The target is an EthD domain-containing protein from Herpotrichiellaceae.

Target sequence: MPYITMVAYPDTPTATFDEEYYVHKHLPMVFQQWEMYGLLDWKVIKFDKNPGDSRPYIAASYMTWNSAESFKTATATDSMVLMIEDLKNFSNIEPVFLNGSIIGSR

Starting minibinder sequence: DEEDEEEVKEKLRKVLDKLKKLLQRLYYENKDDPELVRKIEDALAEIREFLSKKPDKDVMADFIQEIAFKIIRLIVEALRKKQQ

Here is the predicted structure of the unmutated complex.
Amino acid sequence: MPYITMVAYPDTPTATFDEEYYVHKHLPMVFQQWEMYGLLDWKVIKFDKNPGDSRPYIAASYMTWNSAESFKTATATDSMVLMIEDLKNFSNIEPVFLNGSIIGSR
Amino acid sequence: DEEDEEEVKEKLRKVLDKLKKLLQRLYYENKDDPELVRKIEDALAEIREFLSKKPDKDVMADFIQEIAFKIIRLIVEALRKKQQ
Repeated sequence: MPYITMVAYPDTPTATFDEEYYVHKHLPMVFQQWEMYGLLDWKVIKFDKNPGDSRPYIAASYMTWNSAESFKTATATDSMVLMIEDLKNFSNIEPVFLNGSIIGSR
Repeated sequence: DEEDEEEVKEKLRKVLDKLKKLLQRLYYENKDDPELVRKIEDALAEIREFLSKKPDKDVMADFIQEIAFKIIRLIVEALRKKQQ
């Protein structure tokens, strides 16, 4: 059963987010490390501001896994250390993790 | 089956050791910040206490994810203090 993981970056005062690095360096490294554990694809969303000049998140990654077990396995590997150490290269934002199963689609 | 679990546990222990070393590096980089130092020391103690319970592989994997998120929060805290 496909499983979705999202990493969202809140839009807070003094938040910084290097989208070029995230898309061209960070996520490719993540995919290289976790494809063998069942990571199927990734997307990055850059959120628009709502009317009134506010938005809860600047950006998020959206990843599809072949199973929740695959995600659990991948995050318990040495690769997780690489992901943690890479954070400072693109953001000073505490990410929000939003994970779950797809319960409907067309 | 039992050998598979022991092999997996050893790999998970090595991951935890790397996370511990990451915390130790963060400690060194922020030794002049007593509040951050205390939080880092608490995380290190949490890892030691967890390992003393002789957890199985599934519990270890869950803990690695939880401690990784805590380390992320500490790294962000340190970055923000340096950046104002």

All structures and outcomes here come from computational predictions, not measurements.

Binder L19 touches target V81, binder A68 touches target M80, and binder R80 hydrogen-bonds to target T12, P13, T14 and N92. Is L19V/A68V/R80Y a worse binder than the starting design?

Result: Yes, it is predicted to bind far worse. V68 adds target I84, but V19 and Y80 only graze the target. Losing arginine's hydrogen bonds may contribute, though no mutation is tested alone.

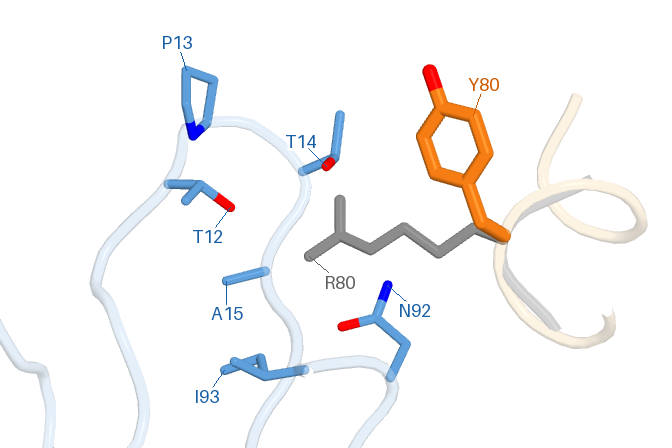
R80Y near target T12, T14 and N92, with the old side chain gray, the new one orange and target residues blue. These views use one predicted model apiece and draw its polar contacts as dashes; the text goes by what most predictions agree on, which may be fewer bonds.

Binder F69 lies against target M80 and F97, and binder V76 against target I93 and E94. What does F69R/V76I do to target engagement?

Result: Engagement is predicted to strengthen, and this mutant becomes the working design. R69 keeps target F97, while I76 adds target L87 and N92. Isoleucine's extra carbon may fill the space better.

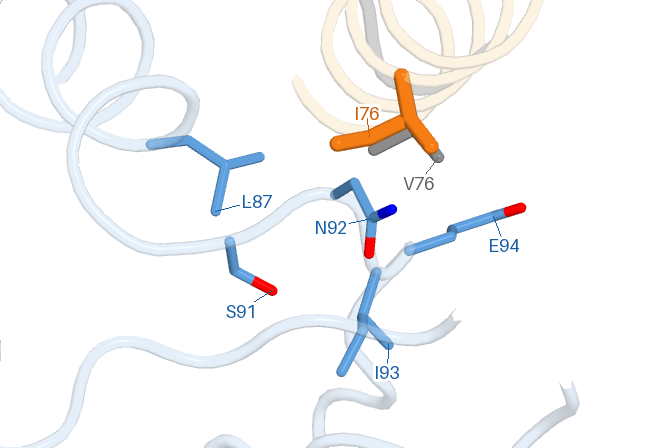
V76I beside target L87, N92, I93 and E94.

Binder L19 meets target V81, and binder R73 forms a salt bridge with target E94. Will L19W/R73H engage the target more strongly?

Result: No, less strongly in the prediction, so it is dropped. H73 hydrogen-bonds to target E94, and W19 adds target M80 and I84. Binder L12 and L22 lose contacts, suggesting that tryptophan's bulk displaces the first helix.

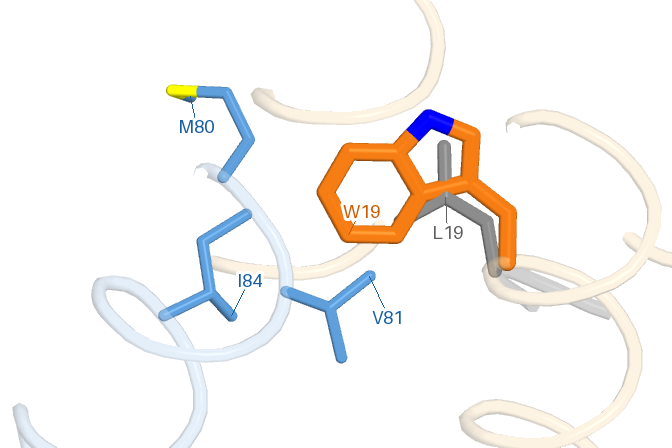
L19W beside target M80, V81 and I84.

Binder K18 pairs with target D78, and binder I76 nestles against target L87 and N92 to E94. Is K18Y/I76N predicted to bind more strongly?

Result: No, it appears to bind far more weakly. Y18 trades the salt bridge for target V81, and N76 hydrogen-bonds to the target I93 backbone but loses L87. A polar amide probably suits this partly hydrophobic site poorly.

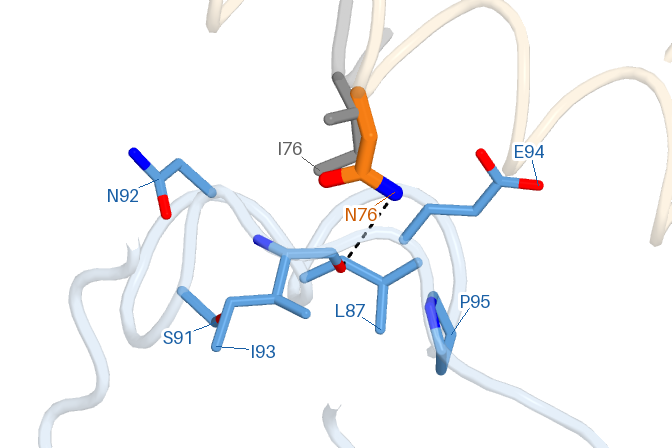
I76N beside target L87, N92, I93 and E94.

Binder V15 touches target T77, binder A61 grazes target K72 and A76, and binder R73 pairs with target E94. Does V15T/A61K/R73A lose affinity?

Result: No, it gains predicted affinity and becomes the working design. T15 hydrogen-bonds to the backbone of target A76 and D78, while K61 lies along target K72 and A76 and hydrogen-bonds to T73. These additions plausibly outweigh the salt bridge that A73 gives up.

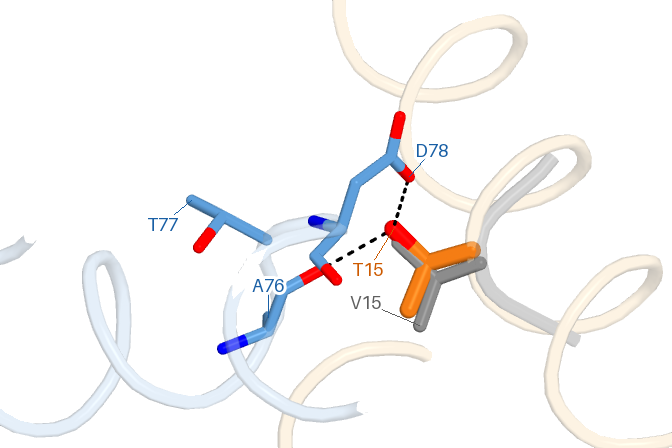
V15T beside target A76, T77 and D78.

Binder Q65 brushes target F71, K72 and T75, and binder A73 touches target E94. Does Q65L/A73K sacrifice binding strength?

Result: No, predicted strength is preserved, and the working design stays. L65 settles against target F71 and T75, and K73 touches target E94 without a salt bridge. Binder L79 loses target K88, perhaps offsetting any gain.

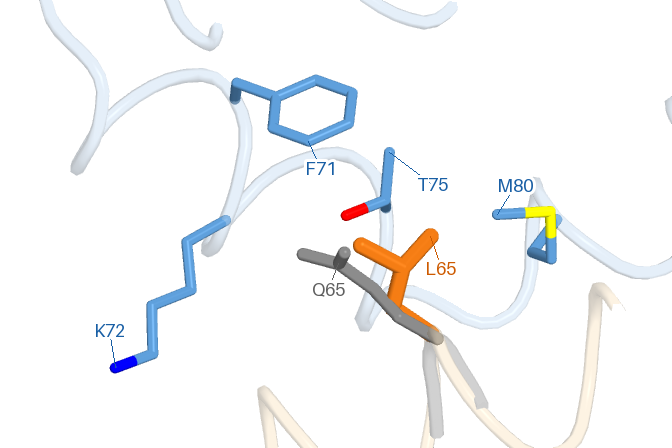
Q65L beside target F71, K72 and T75.

Binder Y28, E41 and P55, in the first helix, second helix and a loop, make no lasting target contact. Is Y28Q/E41D/P55N a worse binder than the working design?

Result: No, it is predicted to bind about the same and is not kept. The replacements also stay clear of the target, which likely explains the tie.

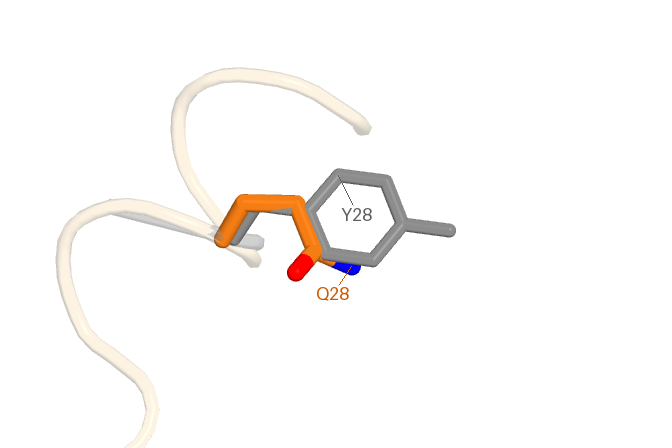
Y28Q, with no target residue near enough to draw.

Binder K18 pairs with target D78, binder K61 contacts target K72, T73 and A76, and binder I64 touches target A76. How does K18Q/K61E/I64T affect engagement?

Result: Probably no change is the prediction, and the working design stays. All three replacements only skim the target, and binder D62 loses its salt bridge to target K72. The lost contacts seem dispensable, though binder T15 may compensate with a new hydrogen bond to the target T77 backbone.

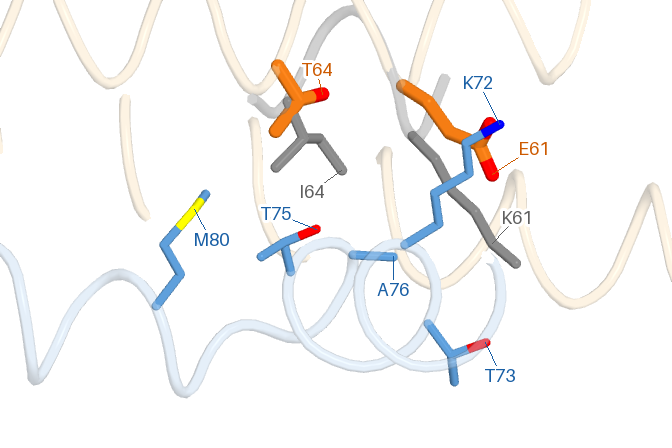
K61E/I64T near target K72, T73, A76 and M80.

Binder K18 and R25 form salt bridges with target D78 and E85, respectively, and binder A68 touches target M80. Will K18R/R25I/A68L engage more strongly?

Result: No, predicted engagement is far weaker. R18 keeps its bridge, I25 loses contact, and L68 adds target I84. The missing bridge to target E85 could be responsible, as could crowding at binder position 68.

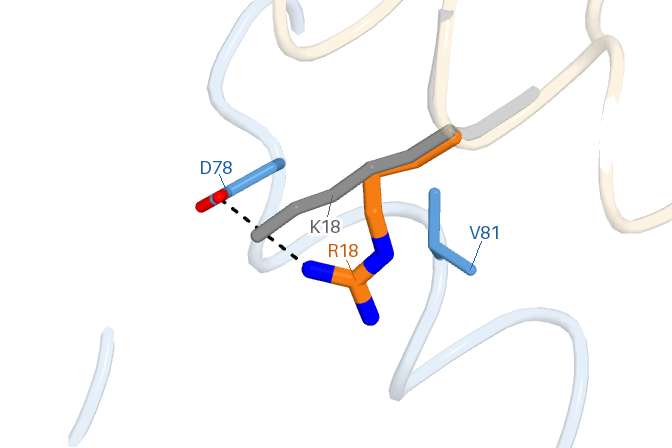
K18R beside target D78 and V81.

Binder R25 pairs with target E85, binder R69 touches target F97, and binder I72 sits among target I84, L87, P95 and F97. Is R25F/R69Y/I72S predicted to bind more strongly?

Result: No, it appears far weaker. Y69 adds target M80, but F25 makes no lasting contact and S72 hardly reaches the target. Small, polar serine probably leaves a hydrophobic hollow unfilled, on top of the lost salt bridge.

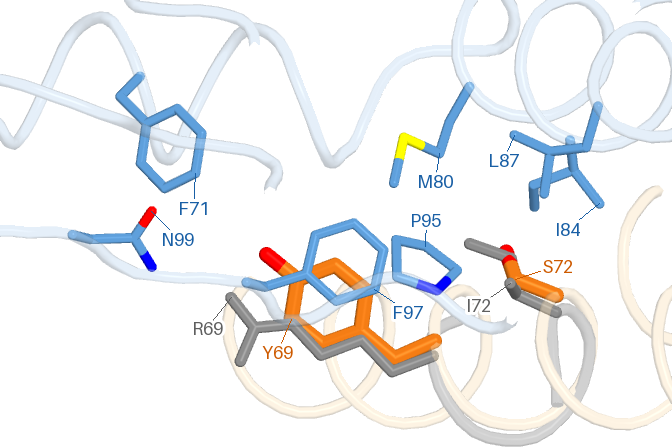
R69Y/I72S among target M80, I84, L87, P95 and F97.

Binder T15 hydrogen-bonds to the backbone of target A76 and D78, and binder L22 touches target I84. Does T15N/L22V lose affinity?

Result: Yes, predicted affinity falls. N15 keeps those hydrogen bonds but no longer packs against target A76, and the shorter V22 only grazes target V81 and E85. A looser fit along the first helix is a plausible cause.

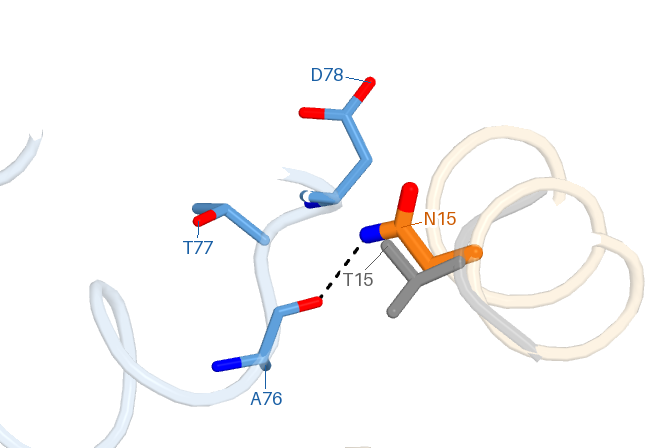
T15N beside target A76, T77 and D78.

Binder K61 contacts target K72, T73 and A76, binder D62 pairs with target K72, and binder I71 grazes target I84. Does K61F/D62Q/I71M sacrifice binding strength?

Result: Yes, predicted strength drops. F61 lies against target F71 and K72, while Q62 and M71 make no lasting contact. Similar losses were tolerated in K18Q/K61E/I64T, so lost contacts alone do not explain this.

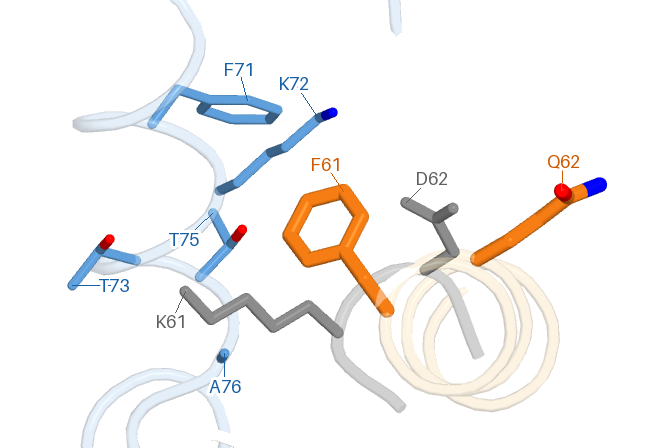
K61F/D62Q near target F71, K72, T73 and A76.

Binder K11 has no stable target contact, and binder L19 touches target V81. Is K11E/L19Y a worse binder than the working design?

Result: No, predicted binding is about the same, and it is not adopted. Y19 adds target M80 and I84, while binder A68 and L22 lose those same partners. The ring seems to redistribute packing without improving it.

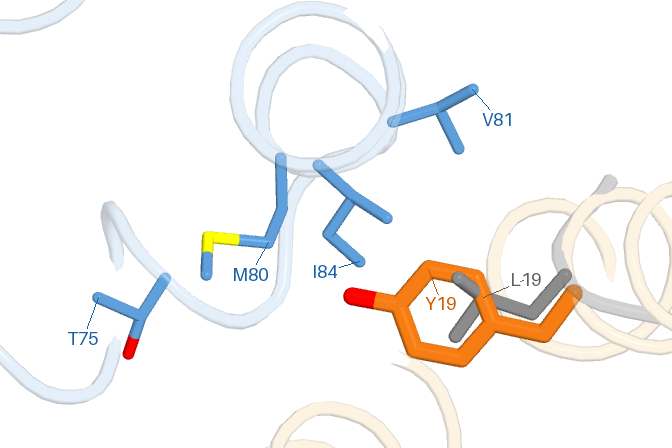
L19Y beside target M80, V81 and I84.

Binder L79 rests on target K88 and N92, and binder Q83 hydrogen-bonds to target N92. What does L79S/Q83H mean for engagement?

Result: The prediction is weaker engagement. Neither replacement holds a contact, and binder R80 loses hydrogen bonds to target T14 and N92. The end of the third helix probably loosens its grip.

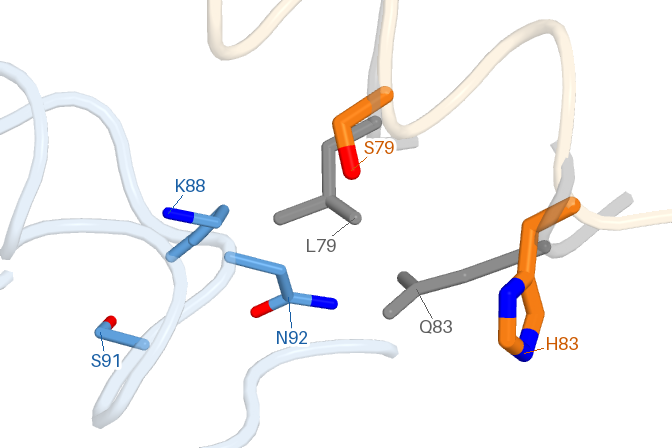
L79S/Q83H near target K88, S91 and N92.

Binder Q65 brushes target F71, K72 and T75, binder A73 touches target E94, and binder I76 meets target N92 to E94. Will Q65L/A73F/I76L engage more strongly?

Result: No, predicted engagement is similar, and the working design stays. L65 packs against target F71 and T75, and F73 adds target F97, but L76 loses target I93 and binder R80 sheds hydrogen bonds. Gains and losses may cancel.

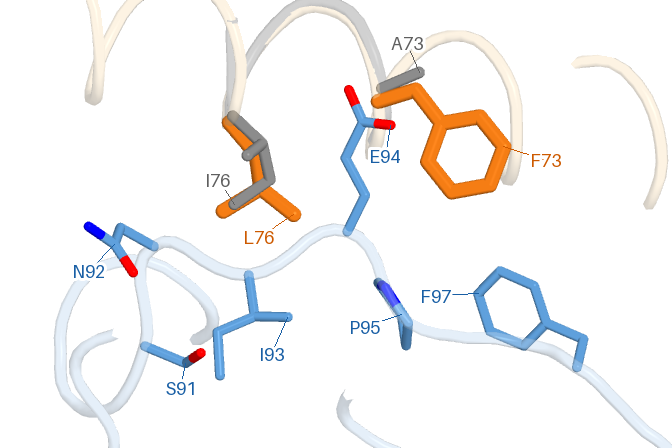
A73F/I76L beside target N92, I93, E94 and F97.

Binder D62 pairs with target K72, and binder I75 grazes target I84. Is D62E/I75E predicted to bind more strongly?

Result: No, it appears comparable and is not kept. E75 remains marginal, and E62 loses the salt bridge, again suggesting that this pairing contributes little.

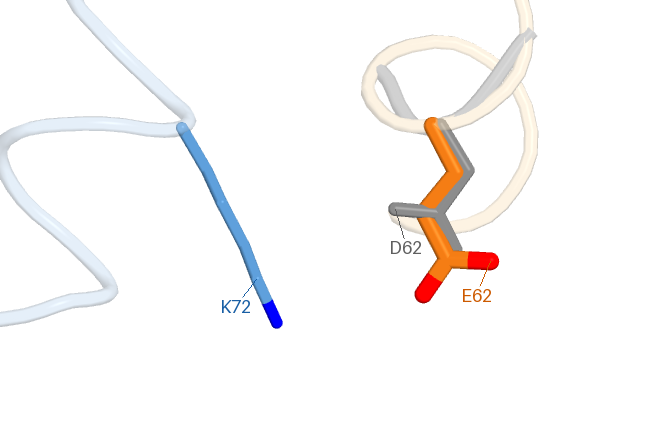
D62E near target K72.

Binder T15 hydrogen-bonds to the backbone of target A76 and D78, and binder L19 touches target V81. Does T15D/L19F lose affinity?

Result: Yes, predicted affinity falls sharply. F19 adds target M80 and I84, while D15 loses the hydrogen bonds and puts a negative charge beside target D78. Since the similar Y19 was tolerated, aspartate is the likelier cause.

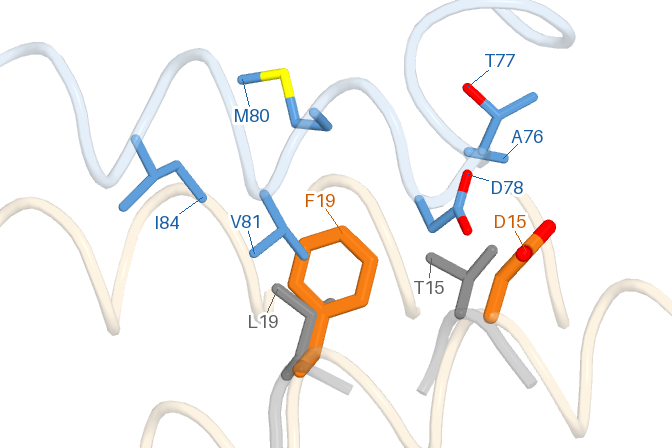
T15D/L19F near target A76, D78, M80, V81 and I84.

The best design overall carries V15T/A61K/F69R/R73A/V76I, and is predicted to bind better than the start, with a confidently modelled interface.

Final sequence: DEEDEEEVKEKLRKTLDKLKKLLQRLYYENKDDPELVRKIEDALAEIREFLSKKPDKDVMKDFIQEIARKIIALIIEALRKKQQ

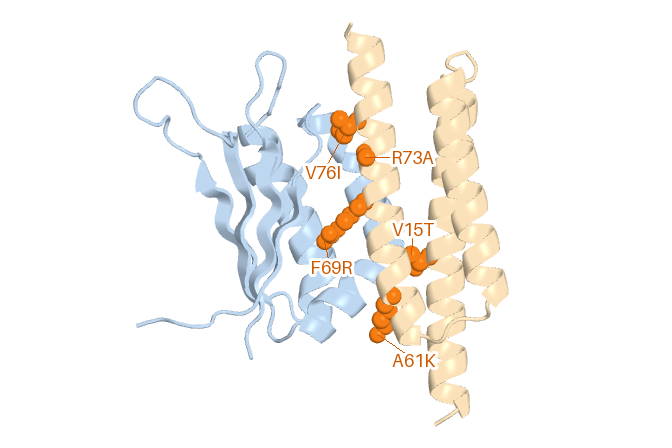
The final complex, with the target pale blue, the binder pale orange and the changed side chains as orange spheres.

The predictions favor a binder whose first and third helices carry the interface, though mutations always came in groups, so individual roles are inferred. The third helix appears to need aliphatic side chains at 72 and 76, against the target surface formed by I84, L87 and I93 to F97, and a small alanine at 68. Binder L79, R80 and Q83 then hold the target around N92.

On the first helix, the predictions favor threonine at 15 to hydrogen-bond to the target backbone, leucines at 19 and 22 against target V81 and I84, and arginine at 25 opposite target E85. Binder position 73 tolerates varied side chains, and salt bridges from binder positions 18, 62 and 73 appear optional.

The changes to avoid, on these predictions, are a negative charge at binder position 15, small polar residues at 72, 76 or 79, a larger side chain at 68, and a hydrophobic replacement for binder R25. Aromatic rings at 19 add contacts but bring no predicted gain.